The target is flagellar assembly factor FliW.

Target sequence: MSLAQPESVTTSALAQVGTAPSNAMEVATRFGLLPVGQNQIWTVSSPLPGFETLQRFVLIGVQTERPFLWLQSIDDAGVSFLLAPAAHFGLRYARIDAQSLPMVMVLLPTQSGQPLRAHGQAPLVFDAQLGQFEQHIVEASEVEGDGVFAPLTEVLVPPGLMSRLLVLNPQ

Starting minibinder: MNYENYSFEELAEEIYDIIEKIKSDDLDSEEKLKLYFTAIVLYFQAFYKAAESGNEEYYDILLEIFQLLQQ

Backbone model:
Amino acid sequence: MSLAQPESVTTSALAQVGTAPSNAMEVATRFGLLPVGQNQIWTVSSPLPGFETLQRFVLIGVQTERPFLWLQSIDDAGVSFLLAPAAHFGLRYARIDAQSLPMVMVLLPTQSGQPLRAHGQAPLVFDAQLGQFEQHIVEASEVEGDGVFAPLTEVLVPPGLMSRLLVLNPQ
Amino acid sequence: MNYENYSFEELAEEIYDIIEKIKSDDLDSEEKLKLYFTAIVLYFQAFYKAAESGNEEYYDILLEIFQLLQQ
């Protein structure tokens, strides 16, 4: 995911993949098994609407200067969500602290001519200290911005997220 | 590899090449996952290029690529 200060964000070659600690578990993905360390497992603090049985996830990132993260379910290999910081979609929230750097689910276009958009009324907030995240369902009046992708040059990362992120470095 | 200066067409060609590699089944899980993730990054870079250009044909190509990446 595009990642911001206050932390310096660096990409390391094959970081943590294949070198996971002895308590690593294997997570099934559409491409097979991926070793995930215990500290890289995120839990959702309340059920996601439509996906209420899914509790455990891993965040996967490549090229930290482009802030897209893949939220892969551990409980169902066929379920994943593409996330980006809300700021890359021009979104701001009256009741969510901007310093928490809320993330949004990216909506890929299903028809020609559609721009890249985000689901602006359902931001996700990650708590790296607890290894938990929560989806907030907000009213349209509490959201500023149209949720249309606009390139940003800054790297934005929720605080502490890098310590719990599975980073793949493209070769 | 710095894709910032690639044209939309160069990005799309790279994505199609990656999709073919993933389908070959000659690669292990980690290699496929890395390639798939690279293709996703290129896909979003291609959206940057499409948005800059205003060329609506680019969005047709992006839709095709998305459908291929979902297979």
């Amino acid at each position: 995911m595009s990642l911001a200060q206050p932390e310096s964000v660096t990409t390391s070659a094959l970081a943590q993949v294949g070198t996971a600690p002895s308590n690593a578990m294997e997570v099934a993905t559409r491409f097979g098994l991926l070793p995930v360390g215990q500290n890289q497992i995120w839990t959702v603090s309340s059920p996601l609407p439509g996906f209420e049985t899914l509790q455990r996830f891993v965040l996967i990132g490549v090229q930290t200067e482009r802030p897209f993260l893949w939220l892969q379910s551990i409980d169902d290999a066929g379920v994943s969500f593409l996330l980006a910081p809300a700021a890359h979609f021009g979104l701001r929230y009256a009741r969510i602290d901007a310093q928490s750097l809320p993330m949004v689910m990216v909506l890929l276009p299903t028809q020609s001519g559609q721009p890249l958009r985000a689901h602006g009324q359902a931001p996700l907030v990650f708590d790296a200290q607890l290894g938990q995240f929560e989806q907030h369902i907000v009213e349209a009046s509490e959201v500023e911005g149209d949720g249309v992708f606009a390139p940003l040059t800054e790297v934005l990362v929720p605080p502490g997220l890098m310590s719990r992120l599975l980073v793949l470095n493209p070769q | 590899m710095n894709y910032e200066n690639y044209s939309f067409e160069e990005l799309a060609e790279e994505i199609y090449d990656i999709i073919e590699k993933i389908k070959s089944d000659d690669l292990d899980s980690e290699e496929k996952l890395k390639l798939y993730f690279t293709a996703i990054v290129l896909y979003f870079q291609a959206f940057y290029k499409a948005a800059e250009s205003g060329n609506e044909e680019y969005y047709d190509i992006l839709l095709e690529i998305f459908q291929l990446l979902q297979q």

Every structure and outcome here is a computed prediction, and none has been measured at the bench.

The starting binder has no reliable pose, so its contacts are unknown. True or false: K34E, Y36F and Q70N together are predicted to favor binding. True, and this mutant becomes the running best. E34 hydrogen bonds to target N169, F36 rests against target R30, F31 and W70, and N70 touches target M1. Phenylalanine may suit that aromatic patch, but no single mutation can take the credit.

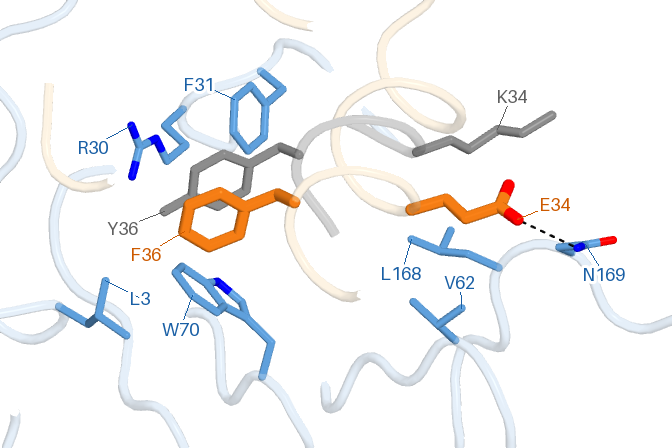
Y36F and K34E near target F31, W70 and N169, with old side chains gray, new ones orange and target residues blue. Each close-up shows one of several predicted models, with close polar atoms joined by dashes; the text counts only contacts that most of the models share.

Binder E34 touches and hydrogen bonds to target N169. Does E34V weaken or strengthen the predicted association? It strengthens it, and is kept. V34 sits against target V62, L168 and P170, nonpolar neighbors that probably suit a small hydrophobic side chain better than a charged one.

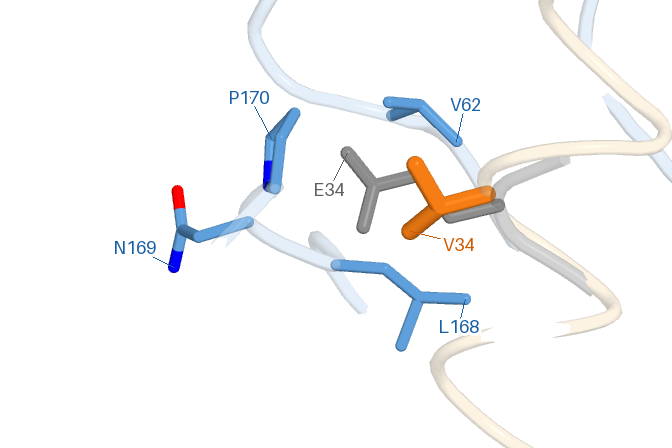
E34V with target V62, L168, N169 and P170.

Binder Y48 lies against target P151. True or false: Y48F makes for a weaker predicted binder. False; modelled binding barely shifts, and Y48 stays. F48 meets the same proline, suggesting that the hydroxyl adds little.

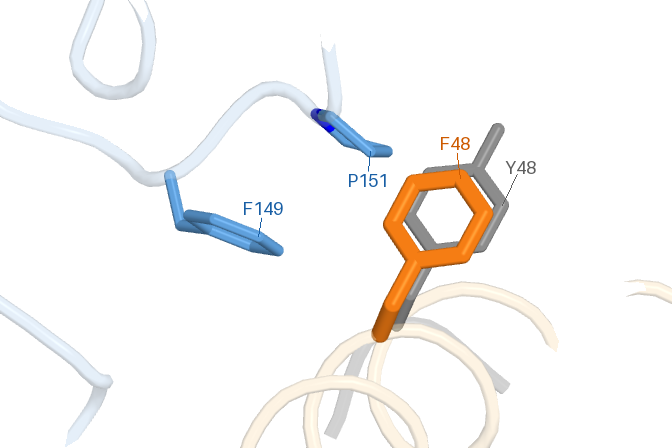
Y48F beside target F149 and P151.

Binder I40 contacts target L82, Y48 contacts target P151, and N70 grazes target R30. Is binding expected to improve with I40F, Y48G and N70Y? No, it worsens, and all three are dropped. F40 still meets target L82, but G48 only skims target F149 and P151, and Y70 hardly reaches target S80. Glycine removes a ring and tends to destabilize helices, a plausible cause, though the other mutations may contribute.

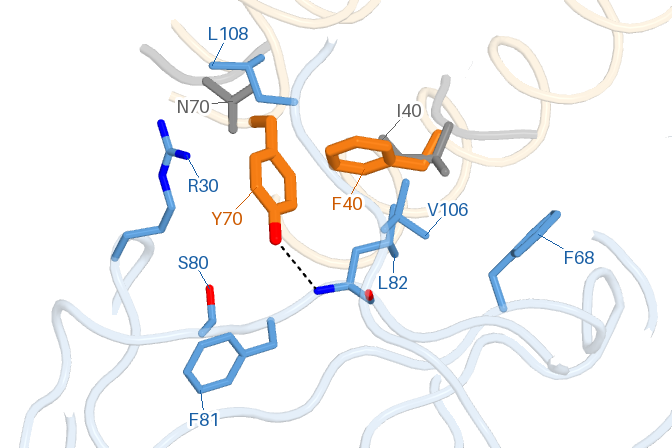
N70Y and I40F with target R30, S80 and L82.

Binder N70 only brushes target R30. Does reverting it with N70Q compromise predicted binding? No, it matches the running best, which keeps N70. Q70 makes the same faint contact, so neither amide seems to contribute much.

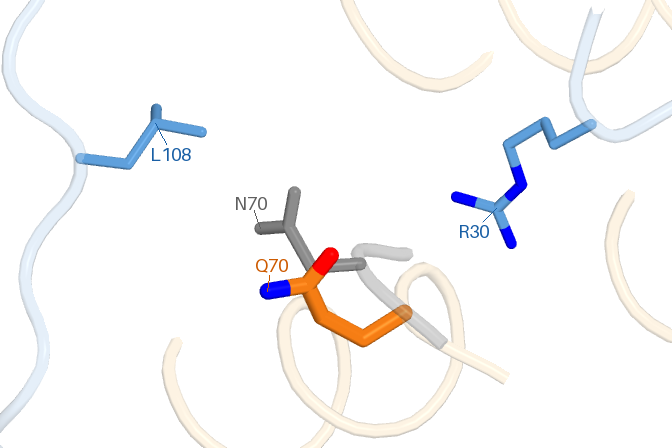
N70Q near target R30 and L108.

Binder F37, in helix 2, nestles among target G61, V62, E65, L69 and W70. What does F37Y do to the modelled interaction? It loosens it greatly, and F37 stays. The mutant can no longer be placed reliably on the target, perhaps because this snug site poorly accommodates an added hydroxyl.

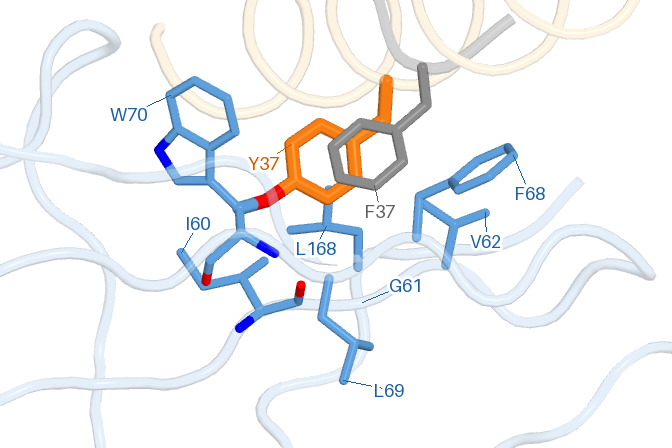
F37Y among target G61, V62, L69 and W70.

Binder L33 touches target F31, L34 and L168. True or false: relative to the running best, L33F would favor predicted binding. True, and it is carried forward. F33 keeps those partners and adds target T29, I60 and W70. The larger ring likely fills this mostly hydrophobic pocket more completely.

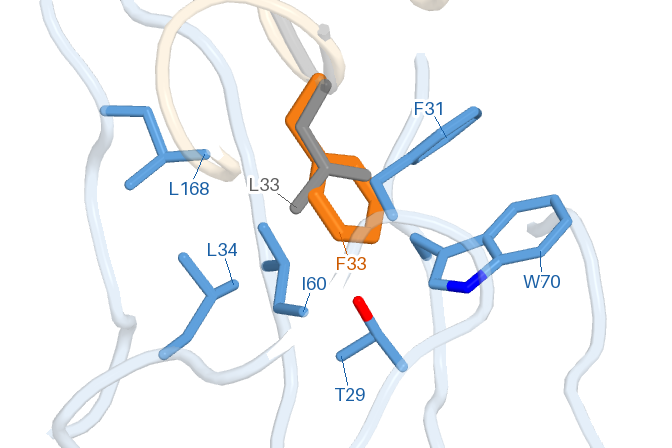
L33F with target T29, F31, L34, I60, W70 and L168.

Binder S29, early in helix 2, hydrogen bonds to the backbone of target F31 and L33 and touches target G32 and L34. Does S29R weaken or strengthen the computed association? It weakens it, so S29 remains. R29 leans on target F31 and L34, retaining only the bond to target L33. A long, charged side chain may fit poorly so close to the target's backbone.

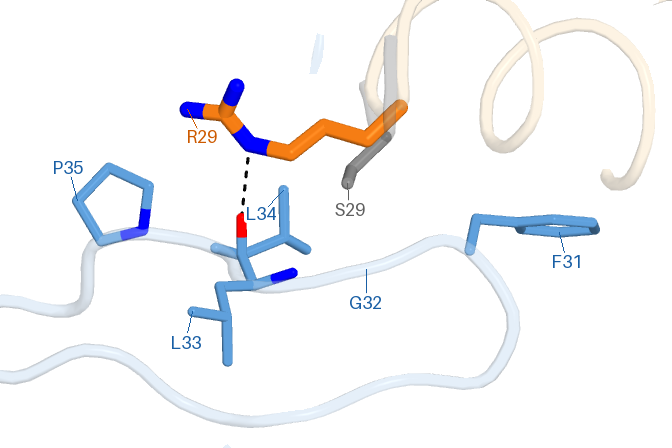
S29R alongside target F31, G32, L33 and L34.

Binder F66, in helix 3, rests on target L108. True or false: F66V weakens predicted binding. False; the modelled binder becomes stronger, and V66 is adopted. It touches the same leucine, while binder V41 gains contact with target R66. These contacts do not clearly explain the gain.

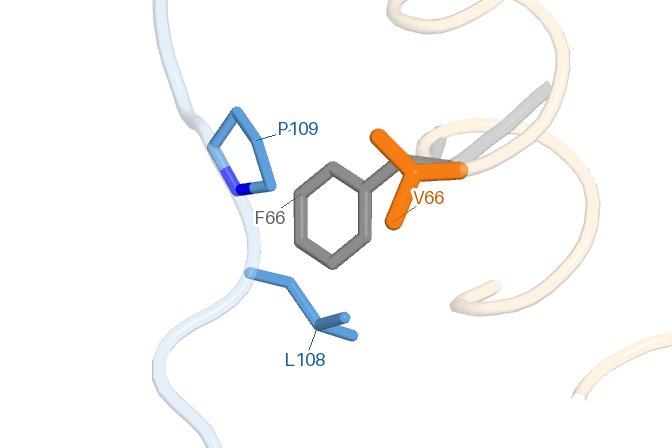
F66V next to target L108 and P109.

Binder Q45 has no consistent target partner, and N70 grazes target R30 and L108. Is the binder predicted to bind better with Q45D and N70F? Yes, and both join the running best. D45 forms a salt bridge with target R66. F70 settles against target W70, L82 and L108, and its backbone hydrogen bonds to target R30. Charge pairing and hydrophobic burial could each help, but their shares cannot be separated.

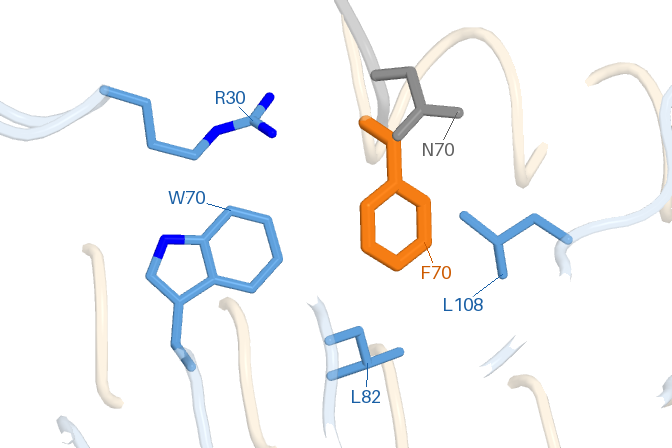
N70F with target R30, W70, L82 and L108.

Binder E30 touches target L168, K32 touches target F31, and F70 lies against target W70, L82 and L108. Do E30H, K32Y and F70M compromise predicted binding? Yes, and none is kept. H30 and Y32 retain their partners, and H30 adds a hydrogen bond to the backbone of target N169. M70 loses target L82, however, and binder F33 trades target T29 and L34 for G61 and V62. Poorer packing at either site could be responsible.

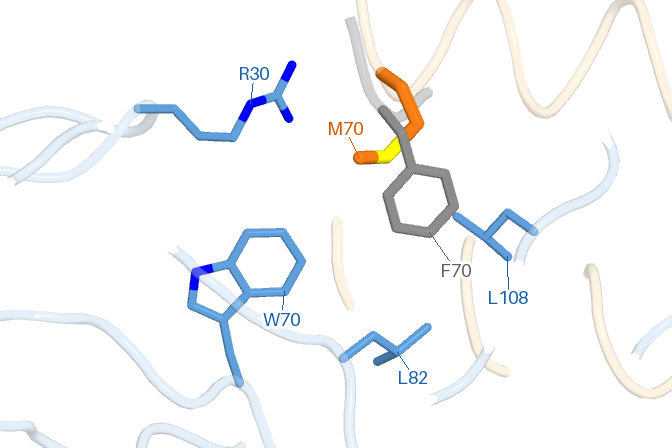
F70M near target R30, W70, L82 and L108.

Binder F47 contacts target P109, P115 and L116, V66 meets target L108, and F70 spans target W70, L82 and L108. What do F47Y, V66T and F70N do to the modelled interaction? They loosen it, and are discarded. Y47 adds a hydrogen bond to the backbone of target Q114, and T66 still meets target L108, but N70 only skims target R30 and L108. Losing the ring at binder position 70 is a likely cause, though it is not tested alone.

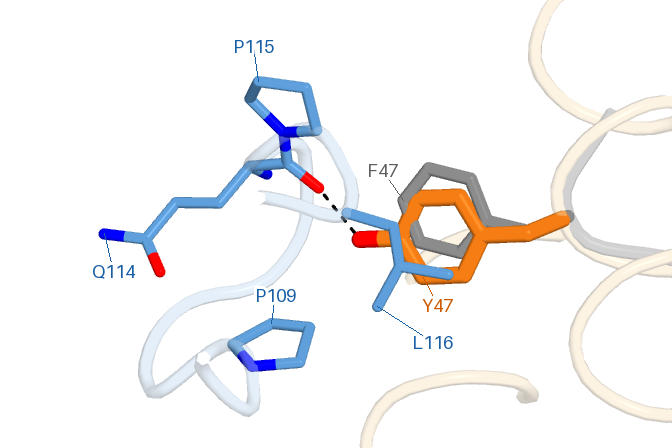
F47Y with target P109, Q114, P115 and L116.

Q71, at the binder's C-terminus, brushes target R30. True or false: Q71Y would favor predicted binding. False; it is essentially unaffected, and Q71 stays. Y71 makes only glancing contact with target R30 and L108, probably burying too little surface to matter.

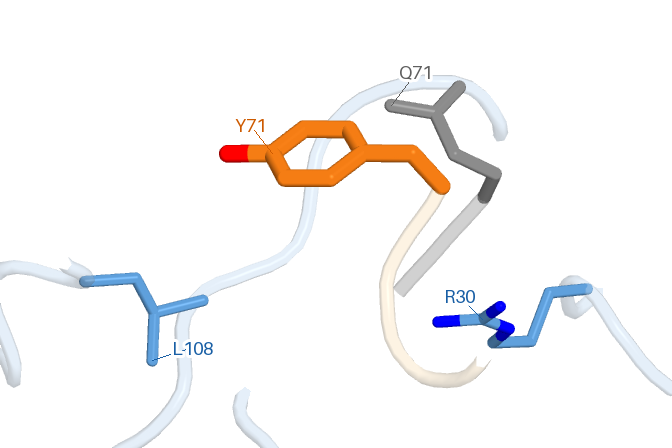
Q71Y beside target R30 and L108.

Binder S29 hydrogen bonds to the backbone of target F31 and L33 and touches target L34. Does S29G weaken or strengthen the predicted association? It does neither, and S29 is retained. G29 loses the bonds and scarcely reaches target F31 and L34. The bonds thus seem dispensable, which suggests that arginine suffers here from its bulk or charge.

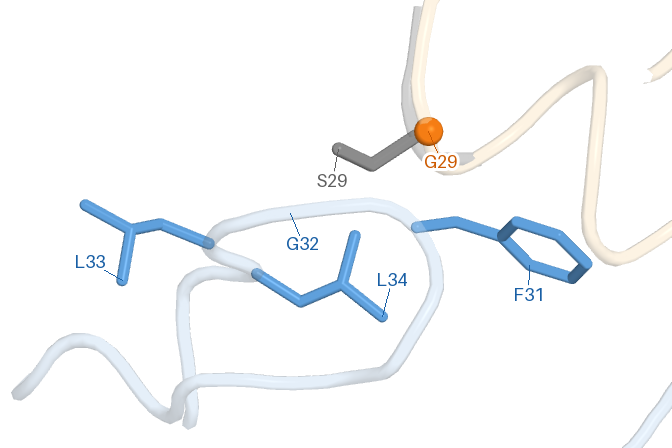
S29G with target F31, G32, L33 and L34.

Binder Q71 has only a faint contact with target R30. True or false: Q71R makes the binder weaker in the prediction. False; computed binding hardly moves, and the running best stands. R71 is just as loosely engaged, perhaps too peripheral for the like charges to matter.

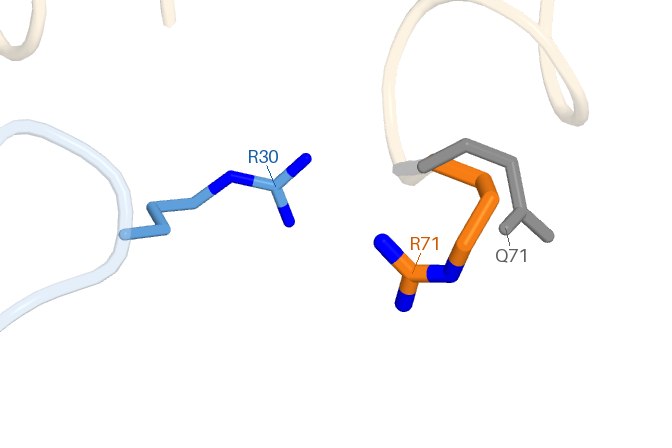
Q71R near target R30.

Binder E30 touches target L168, L63 lies along target T110, Q111 and S112, and F70 covers target W70, L82 and L108. Is binding expected to be better with E30R, L63N and F70R? No, worse, so all are dropped. R30 still meets target L168. N63 hydrogen bonds to the target backbone at S112, and R70 does so at L108 and P109, but these two residues give up target T110, W70 and L82. The new polar bonds apparently fail to repay the lost packing, though no mutation is isolated.

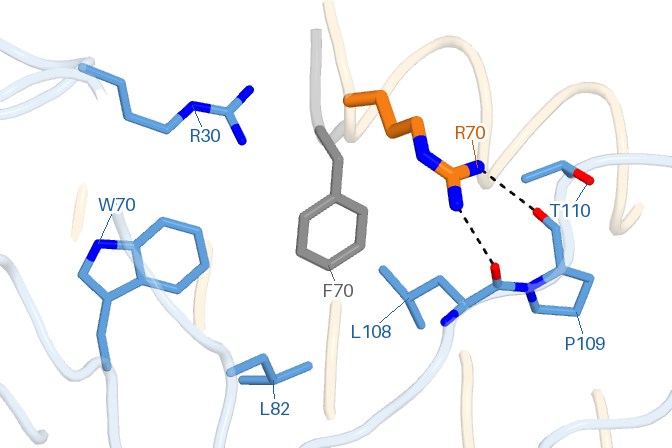
F70R with target W70, L82, L108 and P109.

Binder F37 now contacts target I60, G61, V62, F68, L69 and W70. Does F37Y compromise predicted binding in this changed background? Yes, though less severely than before, and F37 stays. Y37 hydrogen bonds to the backbone of target F68 and L69 but loses target I60 and W70. Satisfying the hydroxyl may pull the ring out of its hydrophobic seat.

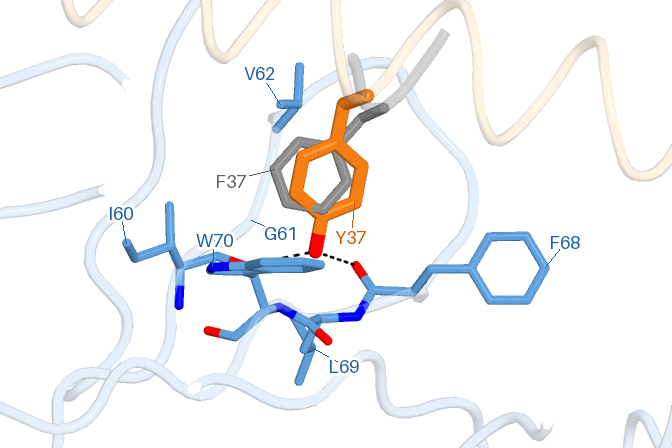
F37Y among target I60, F68, L69 and W70.

Binder F36 rests against target R30, F31 and W70. What does F36V do to the computed interaction? It loosens it, and F36 is kept. V36 reaches only target F31. Binder L69 also loses its backbone hydrogen bond to target R30, and binder F70 loses target L82, so the ring probably both covers this patch and helps seat helix 3.

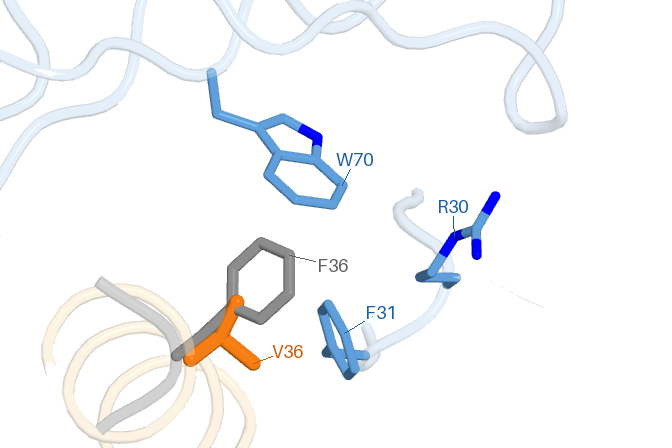
F36V with target R30, F31 and W70.

The best design overall carries L33F, K34V, Y36F, Q45D, F66V and Q70F. It has a confidently modelled interface and is predicted to bind far better than the start.

Final sequence: MNYENYSFEELAEEIYDIIEKIKSDDLDSEEKFVLFFTAIVLYFDAFYKAAESGNEEYYDILLEIVQLLFQ

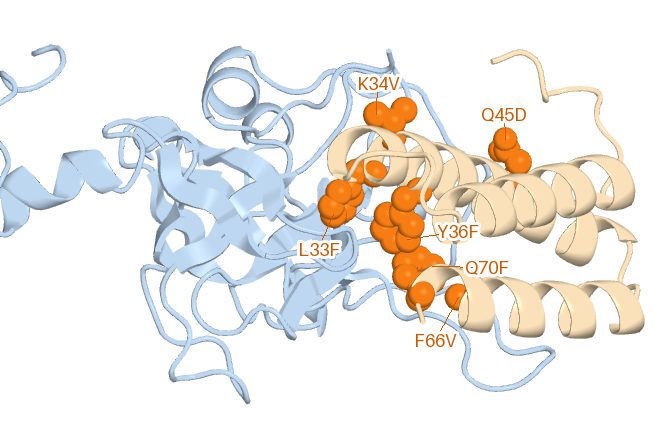
The final complex, with the target pale blue, the binder pale orange and side chains that differ from the start as orange spheres.

The predictions favor a binder that offers FliW a broad hydrophobic face on helix 2. Phenylalanines at binder positions 33, 36 and 37 gather around target W70, while a small nonpolar residue at 34 meets target L168 and P170. Binder I40, V41, F44 and F47 extend this face, though their individual needs are not established. On helix 3, valine is preferred to phenylalanine at 66. Phenylalanine at binder position 70 is favored together with aspartate at 45, which pairs with target R66.

On the binder, the predictions disfavor a hydroxyl on the ring at 37, valine in place of the ring at 36, glutamate at 34 and arginine at 29, where small side chains do well. Every mutant that replaces F70 also fares worse, though each carries other mutations. Position 48 accepts tyrosine or phenylalanine, and position 71 is indifferent to the changes tried. Against this target, preserving hydrophobic packing appears to matter more for predicted binding than adding hydrogen bonds.